Target, a cupin domain-containing protein from Bacteroidota: MNVFHQLESTPEKEIFGGWFGRMIHGENMTISYFRAKAGSILPRHSHPHEQISTVLEGELELTIGEETRICRLGDVAVIPSNVEHQARALTDVRVMDVFAPVREDYR

Starting antibody Fv: VH: QVQLQESGPGLVKPSQTLSLTCTVSAYLINISYNWNWIRQHPGKGLEWIGYIDYSGSTYYNPSLKSRVTISRDTSKNQFSLKLSSVTAADTAVYYCARGQKSDPFDSWGQGTTLTVSS VL: DIQMTQSPSSLSASVGDRVTITCRASQNIRRVLAWYQQKPGKVPKPLIYSASYLQSGVPSRFSGSGSGTDFTLTISSLQPEDVATYFCHQAKSDTHTFGAGTKLELK

This is the structural model for those sequences.
Amino acid sequence: MNVFHQLESTPEKEIFGGWFGRMIHGENMTISYFRAKAGSILPRHSHPHEQISTVLEGELELTIGEETRICRLGDVAVIPSNVEHQARALTDVRVMDVFAPVREDYR
Amino acid sequence: QVQLQESGPGLVKPSQTLSLTCTVSAYLINISYNWNWIRQHPGKGLEWIGYIDYSGSTYYNPSLKSRVTISRDTSKNQFSLKLSSVTAADTAVYYCARGQKSDPFDSWGQGTTLTVSS
Amino acid sequence: DIQMTQSPSSLSASVGDRVTITCRASQNIRRVLAWYQQKPGKVPKPLIYSASYLQSGVPSRFSGSGSGTDFTLTISSLQPEDVATYFCHQAKSDTHTFGAGTKLELK
Repeated sequence: MNVFHQLESTPEKEIFGGWFGRMIHGENMTISYFRAKAGSILPRHSHPHEQISTVLEGELELTIGEETRICRLGDVAVIPSNVEHQARALTDVRVMDVFAPVREDYR
Repeated sequence: QVQLQESGPGLVKPSQTLSLTCTVSAYLINISYNWNWIRQHPGKGLEWIGYIDYSGSTYYNPSLKSRVTISRDTSKNQFSLKLSSVTAADTAVYYCARGQKSDPFDSWGQGTTLTVSS
Repeated sequence: DIQMTQSPSSLSASVGDRVTITCRASQNIRRVLAWYQQKPGKVPKPLIYSASYLQSGVPSRFSGSGSGTDFTLTISSLQPEDVATYFCHQAKSDTHTFGAGTKLELK
């Protein structure tokens, strides 16, 4: 298992239309660096993985359960296991997500 | 909360085609998730039949693949199972269920009993 | 095609007993294994995902362990409401496989 990674040399995957991620997997966690263009929508969904999302660039409209916030650089959201969420990029965005356990579907 | 409900005839004669429909409410089947059919033989375990995903792509259990078609009608928010050339061995409770790839099935219908009777 | 071998097929235990149920995969499935509980006349209910993570609302007396090919579900202190059939489920491949089930009864 490689323990050192270079993000820019990590392959980018399109997970949903308009959402492109670079993934690093440990044994118990996945970290994902997403980018999306303004207007991109990640539709409402849930998963058993707990997720922590932080905005690195731009403005992201994030809905968790029934609560909606516009998130910007330095804003951090915790998405509990199996809680429905969705996102809309209001500008071009870059977002870092951490998942536990590993997102096997992202491999 | 998403709800799934199976419907179908209950009784099918040998060699006929079984046809079941799952009606989904409170979530659109073309948004996300895999939409599965699972069956459970009397007093026995679970057998995954196949799924249709949110994009319309289908995947089937290799042991049933030659007899199975899963389809959907997004305008009615339904997905359906057809199983051809049924025999008594196809008698089971049939469930529809939802799940993300690699995740457990998080929502199940209540199941519908299908009996193949000569 | 990944086969799941579950044992034992049935088991009787007393309230307060530690119960162990095992599943073996025919090939490496990493940690992509779920456990389900099915009470008589009811639909299966997920208990454990990713081999060892409890679903929300599942009592802490349930635990899962293992990776690769060998997996265990443990009930640390059996309660009357735990009488059920338990199934393992591999979701690593595009074709899903369940174990044959373990019927758990009270002595």

The site centres on the target's P43–H49 loop, the strand residues F16 and L42, and the stretch from P101 to R107, which includes helical E104 and D105. Binder residues are marked HC (heavy chain) or LC (light chain) and numbered sequentially along each chain. Every structure and outcome here is a computed prediction, untested by experiment. Each step is compared with the parent sequence, the best design so far.

What does HC Y33→K / LC R31→H / LC S50→V do to binding? HC Y33 lies against the target's H45 and hydrogen-bonds to S46, LC R31 grazes E27, and LC S50 rests on P101. The step severely impairs predicted binding. No reliable bound arrangement emerges, and the three changes cannot be judged separately.

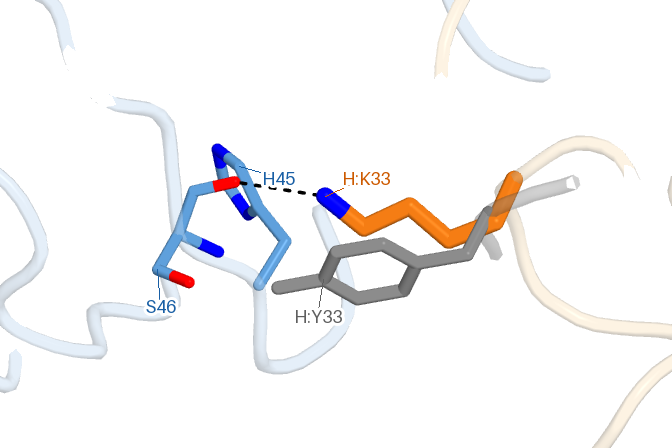
HC Y33→K beside target H45 and S46, with the old side chain gray, the new one orange and target residues blue. In every panel, a dashed line is a polar contact in that particular model; only those that persist from model to model count as bonds in the text.

How does HC Y27→S affect the favourability of binding? This CDR-H1 tyrosine hydrogen-bonds to the backbone of target R44. Predicted favourability drops steeply, and the binder's placement becomes uncertain. Serine keeps a hydroxyl but is probably too short to deliver it to the same spot.

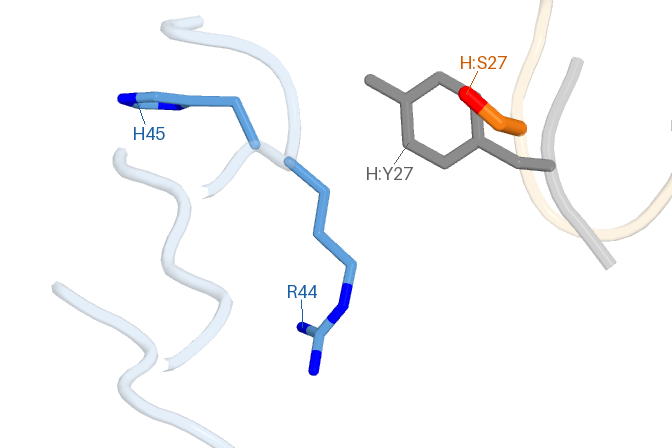
HC Y27→S with target R44 and H45.

What does HC Y33→I / HC R98→K do to the strength of the complex? Y33 holds the target's H45 and S46, while R98 in CDR-H3 only brushes S46. The modelled complex is much weaker, with no dependable geometry. Isoleucine lacks tyrosine's ring and hydroxyl, but the lysine may share the blame.

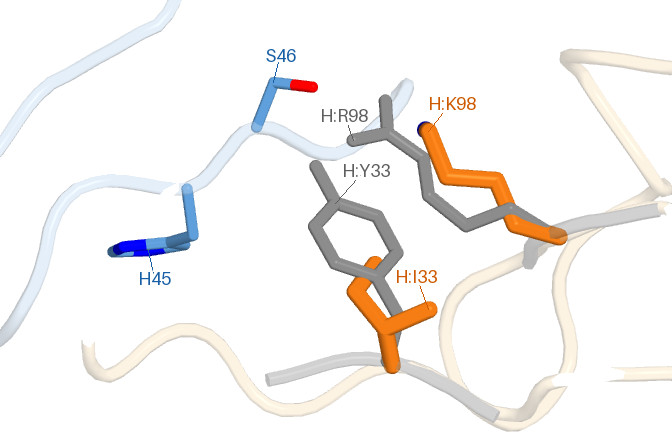
HC Y33→I / HC R98→K, overlaid on the parent's pose, with target H45 and S46.

Does HC I31→E / HC S32→M / HC S102→K make a better binder? I31 sits on target P43, S32 scarcely reaches F16 and H45, and S102 meets E104. Yes, a far better one is predicted, and it becomes the parent sequence.

HC M32 now nestles against F16, L42, P43 and H45, E31 stays on P43, and K102 spans E104 and D105. LC Y49 gains a hydrogen bond to target S81, while HC Y33 keeps only its backbone bond to S46. Methionine plausibly fills a hydrophobic patch and lysine suits acidic neighbours, though this step isolates neither.

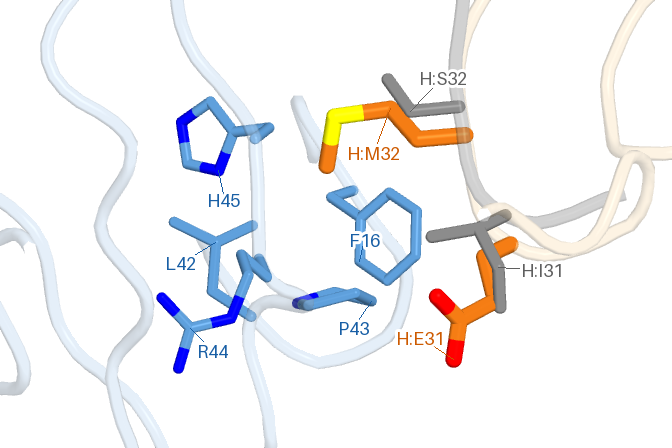
HC S32→M and HC I31→E with target F16, L42, P43, R44 and H45.

How would you characterise HC Y33→W, at the tyrosine that touches target H45 and bonds to the S46 backbone? It is unfavourable: predicted binding suffers. Tryptophan leans on S46 but loses both earlier interactions, and HC K101 leaves target D105. The position seems to need tyrosine's particular shape and hydroxyl.

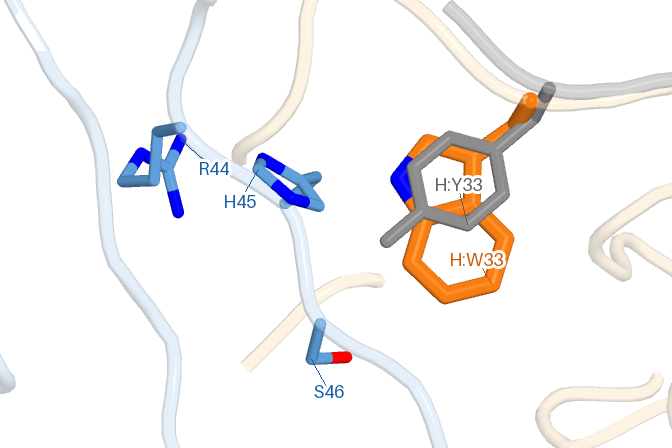
HC Y33→W with target R44, H45 and S46.

What is the effect of HC K102→G / LC R30→Y? K102 contacts target E104 and D105, and R30 in CDR-L1 forms a salt bridge with E104 while lying against the like-charged R107. Negative, in the prediction. Glycine hardly reaches D105, tyrosine only skims E104, and the LC Y49 bond to S81 goes. Removing two positive charges beside acidic residues is a likely cause.

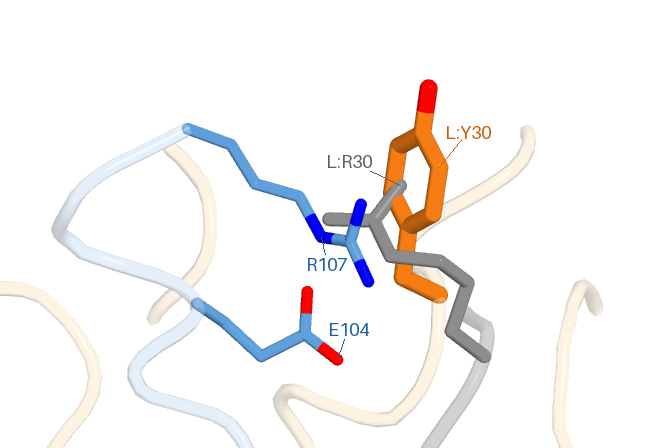
LC R30→Y with target E104 and R107.

What does LC S56→A do to binding, where the CDR-L2 serine just grazes target N82? It leaves predicted binding about the same, and the parent sequence stays. Alanine makes no lasting contact, so the original touch probably contributes little.

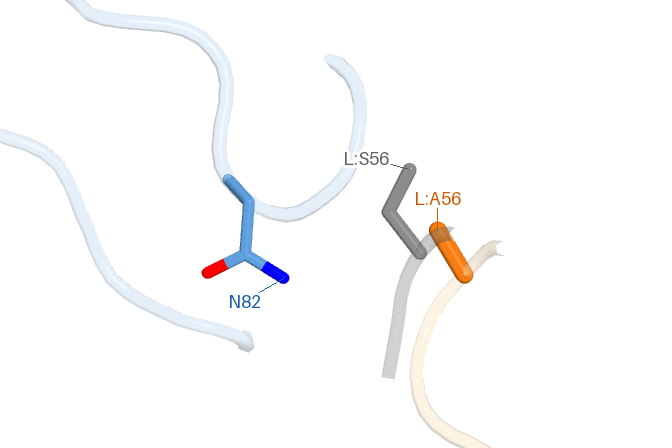
LC S56→A with target N82.

How is favourability affected by LC R30→H, which replaces the arginine paired with target E104 and resting on R107? It goes down in the model. Histidine makes only faint contact with E104, being presumably too short and too rarely charged to keep the salt bridge.

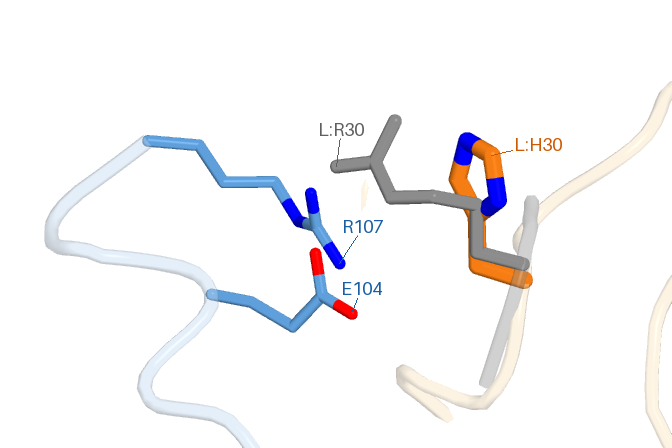
LC R30→H with target E104 and R107.

What does HC R98→Y do to the complex, given the arginine's marginal contact with target S46? It is predicted to weaken it greatly. The new tyrosine has no steady partner on the target. HC Y27 trades its bond to the R44 backbone for contact and a hydrogen bond with E84, and LC Y49 loses S81. This suggests that R98, at the base of CDR-H3, helps position the binding loops.

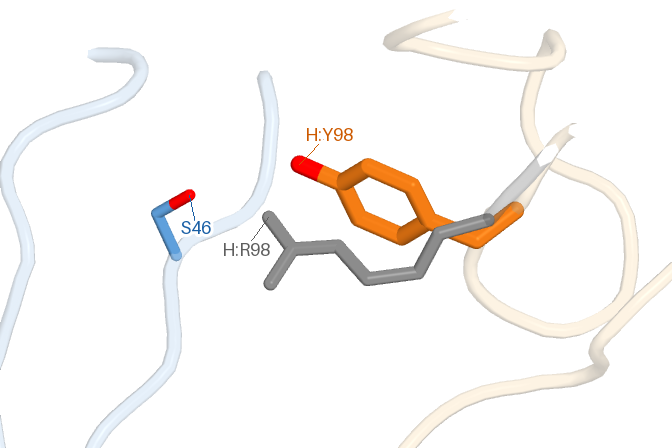
HC R98→Y with target S46.

Does LC R30→K, swapping the salt-bridge partner of target E104 for another basic residue, make a better binder? No, a worse one is predicted. Lysine loses the bridge yet stays near the positive R107, and the HC K101 contact with D105 and the LC Y49 bond to S81 disappear. Charge alone seems insufficient without arginine's reach and broad guanidinium group.

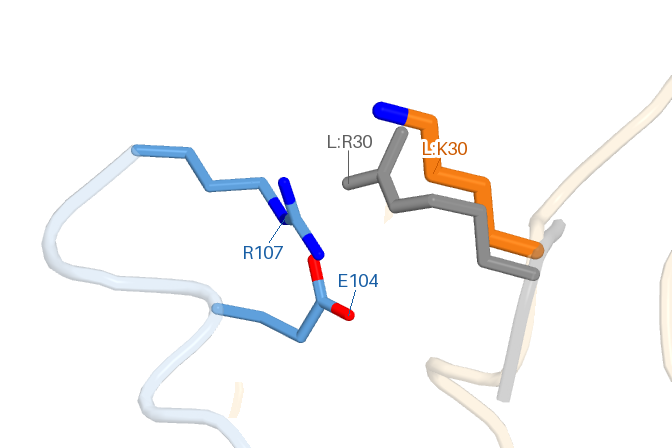
LC R30→K with target E104 and R107.

How would you characterise LC S50→R, at the small CDR-L2 residue resting on target P101? It is strongly unfavourable for predicted binding. Arginine keeps P101 and even forms a salt bridge with E104, but LC R30 no longer lies against R107 and LC Y49 loses S81. Its bulk may unsettle neighbours at a cost the new bridge cannot repay.

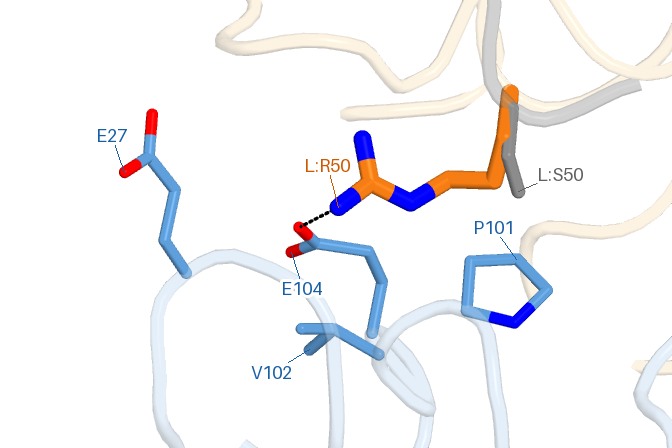
LC S50→R with target E27, P101, V102 and E104.

What is the effect of HC M32→G / HC D103→L? M32 covers the target's F16, L42, P43 and H45, and D103 in CDR-H3 lies on P48. Negative, as modelled. Glycine retains only a trace of contact with F16, and leucine sits against H49 instead of P48. HC K101 loses D105, while HC K102 and LC V32 lose E104. The emptied hydrophobic patch is a suspect, though two things change at once.

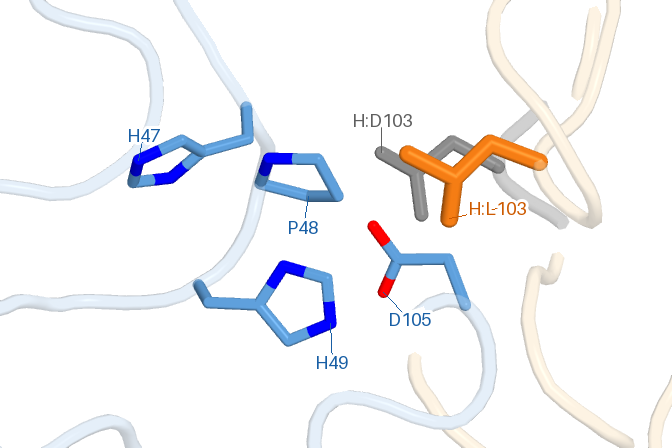
HC D103→L with target H47, P48, H49 and D105.

What does HC M32→G alone do, taking away the side chain on target F16, L42, P43 and H45? It badly impairs predicted binding, leaving no trustworthy pose. Methionine appears to be an anchor, and glycine may also loosen CDR-H1.

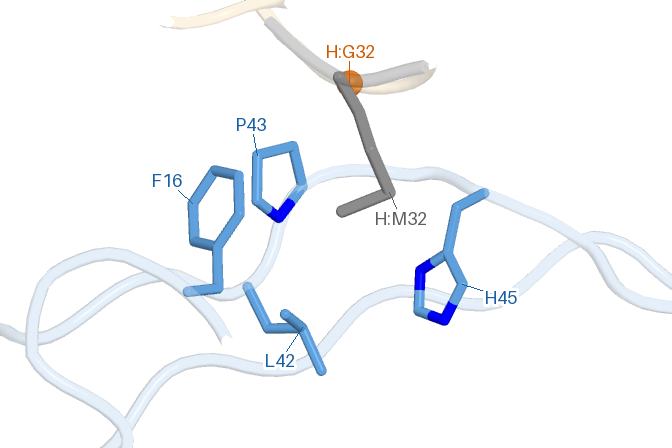
HC M32→G with target F16, L42, P43 and H45.

How does LC S50→W affect favourability, at the serine beside target P101? The computed favourability falls. Tryptophan touches P101, V102 and E104, and LC R31 gains a hydrogen bond to target N28. As with arginine here, though, LC R30 loses R107 and LC Y49 loses S81, again suggesting crowding.

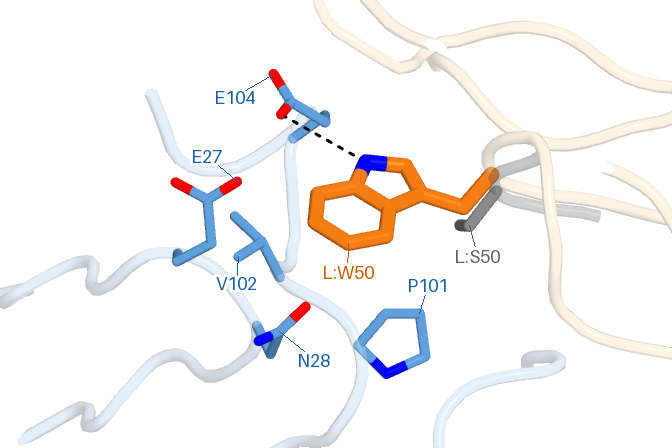
LC S50→W with target E27, N28, P101, V102 and E104.

What does HC D103→L by itself do to the complex, replacing the aspartate on target P48? It strengthens the modelled complex, and the change is carried forward. Leucine contacts both P48 and H49, although HC K101 loses D105, LC Y49 loses S81 and LC S50 loses P101. A hydrophobic side chain probably suits these rings better than a carboxylate. The glycine at HC 32 thus seems responsible for the earlier pair's decline.

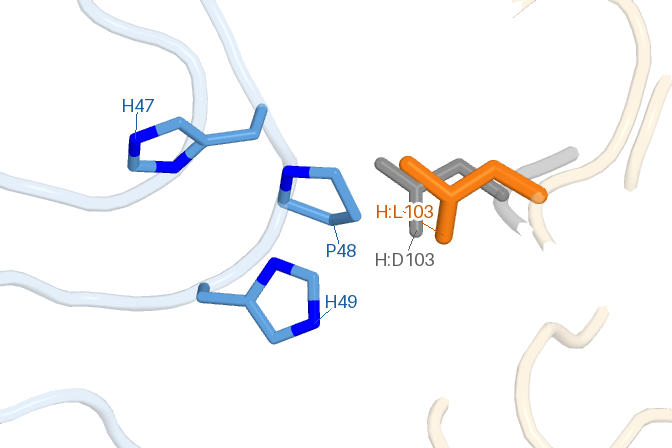
HC D103→L with target H47, P48 and H49.

Does HC Y59→N, at a CDR-H2 position with no steady target contact, make a better binder? No, it is predicted to be much the same, and the change is not kept. Asparagine also stays clear of the target, which probably explains the tolerance.

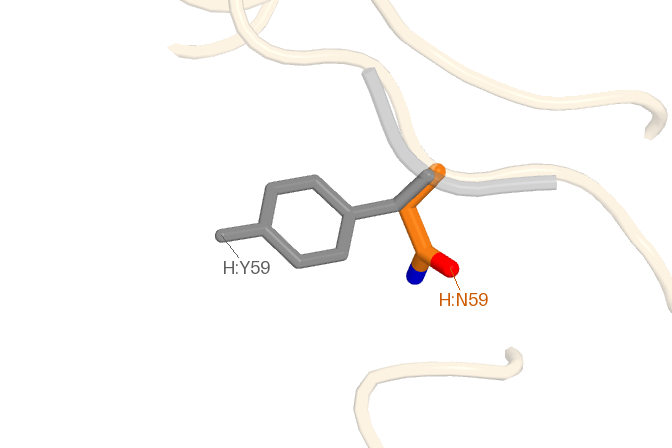
HC Y59→N, with no target residue close enough to draw.

How would you characterise HC E31→D / LC K92→Y? E31 lies on target P43, while K92 in CDR-L3 has no stable contact. It is favourable: predicted binding improves, and both changes join the parent sequence. Aspartate stays on P43 and tyrosine finds no steady partner, so the contacts neither explain the gain nor assign it to one change.

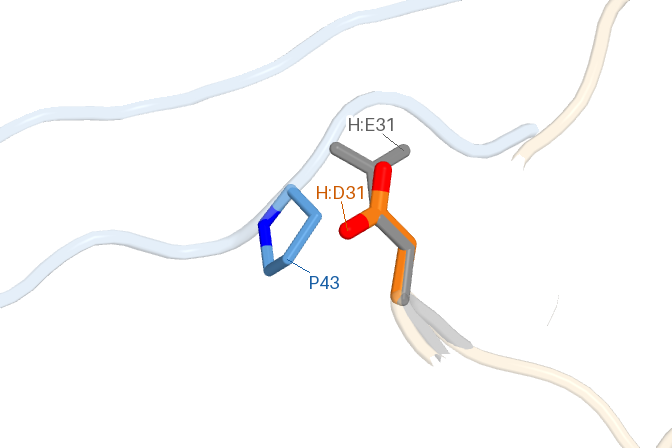
HC E31→D with target P43.

What is the effect of HC Y27→W, at the tyrosine that now both lies against target R44 and bonds to its backbone? Negative, and by a wide margin in the prediction. Tryptophan touches R44, H45 and E84 but loses the hydrogen bond. Taken with the serine result, this suggests the position needs a hydroxyl held at tyrosine's length.

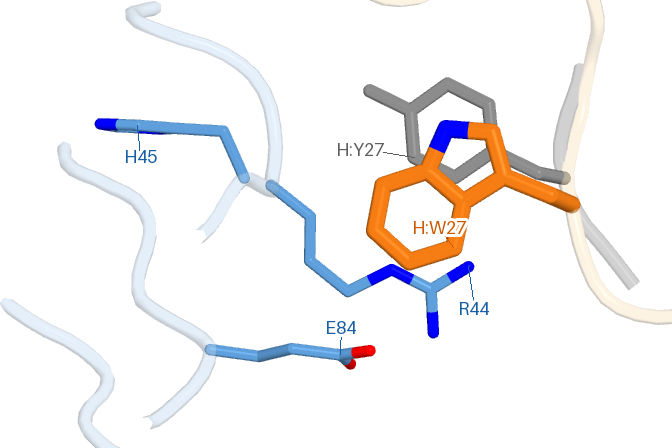
HC Y27→W with target R44, H45 and E84.

The best design overall carries HC I31→D / HC S32→M / HC S102→K / HC D103→L / LC K92→Y. It is predicted to bind far better than the start, with a confidently modelled interface.

Final sequence: VH: QVQLQESGPGLVKPSQTLSLTCTVSAYLINDMYNWNWIRQHPGKGLEWIGYIDYSGSTYYNPSLKSRVTISRDTSKNQFSLKLSSVTAADTAVYYCARGQKKLPFDSWGQGTTLTVSS VL: DIQMTQSPSSLSASVGDRVTITCRASQNIRRVLAWYQQKPGKVPKPLIYSASYLQSGVPSRFSGSGSGTDFTLTISSLQPEDVATYFCHQAYSDTHTFGAGTKLELK

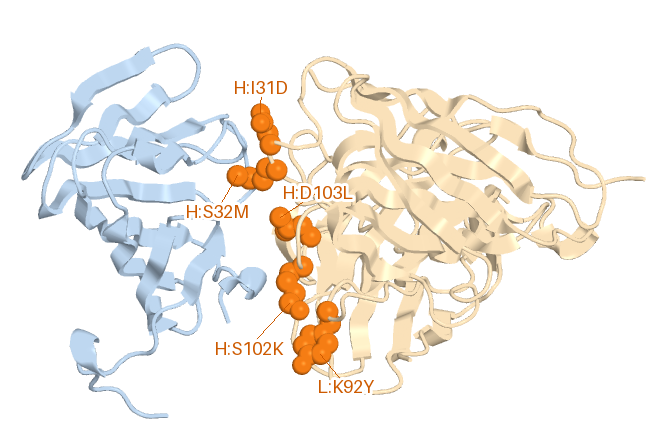
The whole final complex, with the target pale blue, the binder pale orange and side chains that differ from the start as orange spheres.

So what does this target want from a binder? The predictions favour tyrosines at HC 27 and HC 33, bonding to the backbone of target R44 and S46, with HC Q100 also bonding to S46. They favour hydrophobic side chains beside that loop: methionine at HC 32 over F16, L42, P43 and H45, and leucine at HC 103 on P48 and H49. The target's acidic E104 and D105 are best met by arginine at LC 30 and, less certainly, lysine at HC 102. LC Y49 and Y53 cover P101, though neither is varied here.

The predictions disfavour replacing either CDR-H1 tyrosine, even with tryptophan, stripping the side chain from HC 32, putting bulk at LC 50, or swapping LC R30 even for lysine. HC R98 is best kept despite its slight contact, while LC 56 and HC 59 tolerate the changes tried. Extra contacts tend not to pay when they come at the expense of these anchors.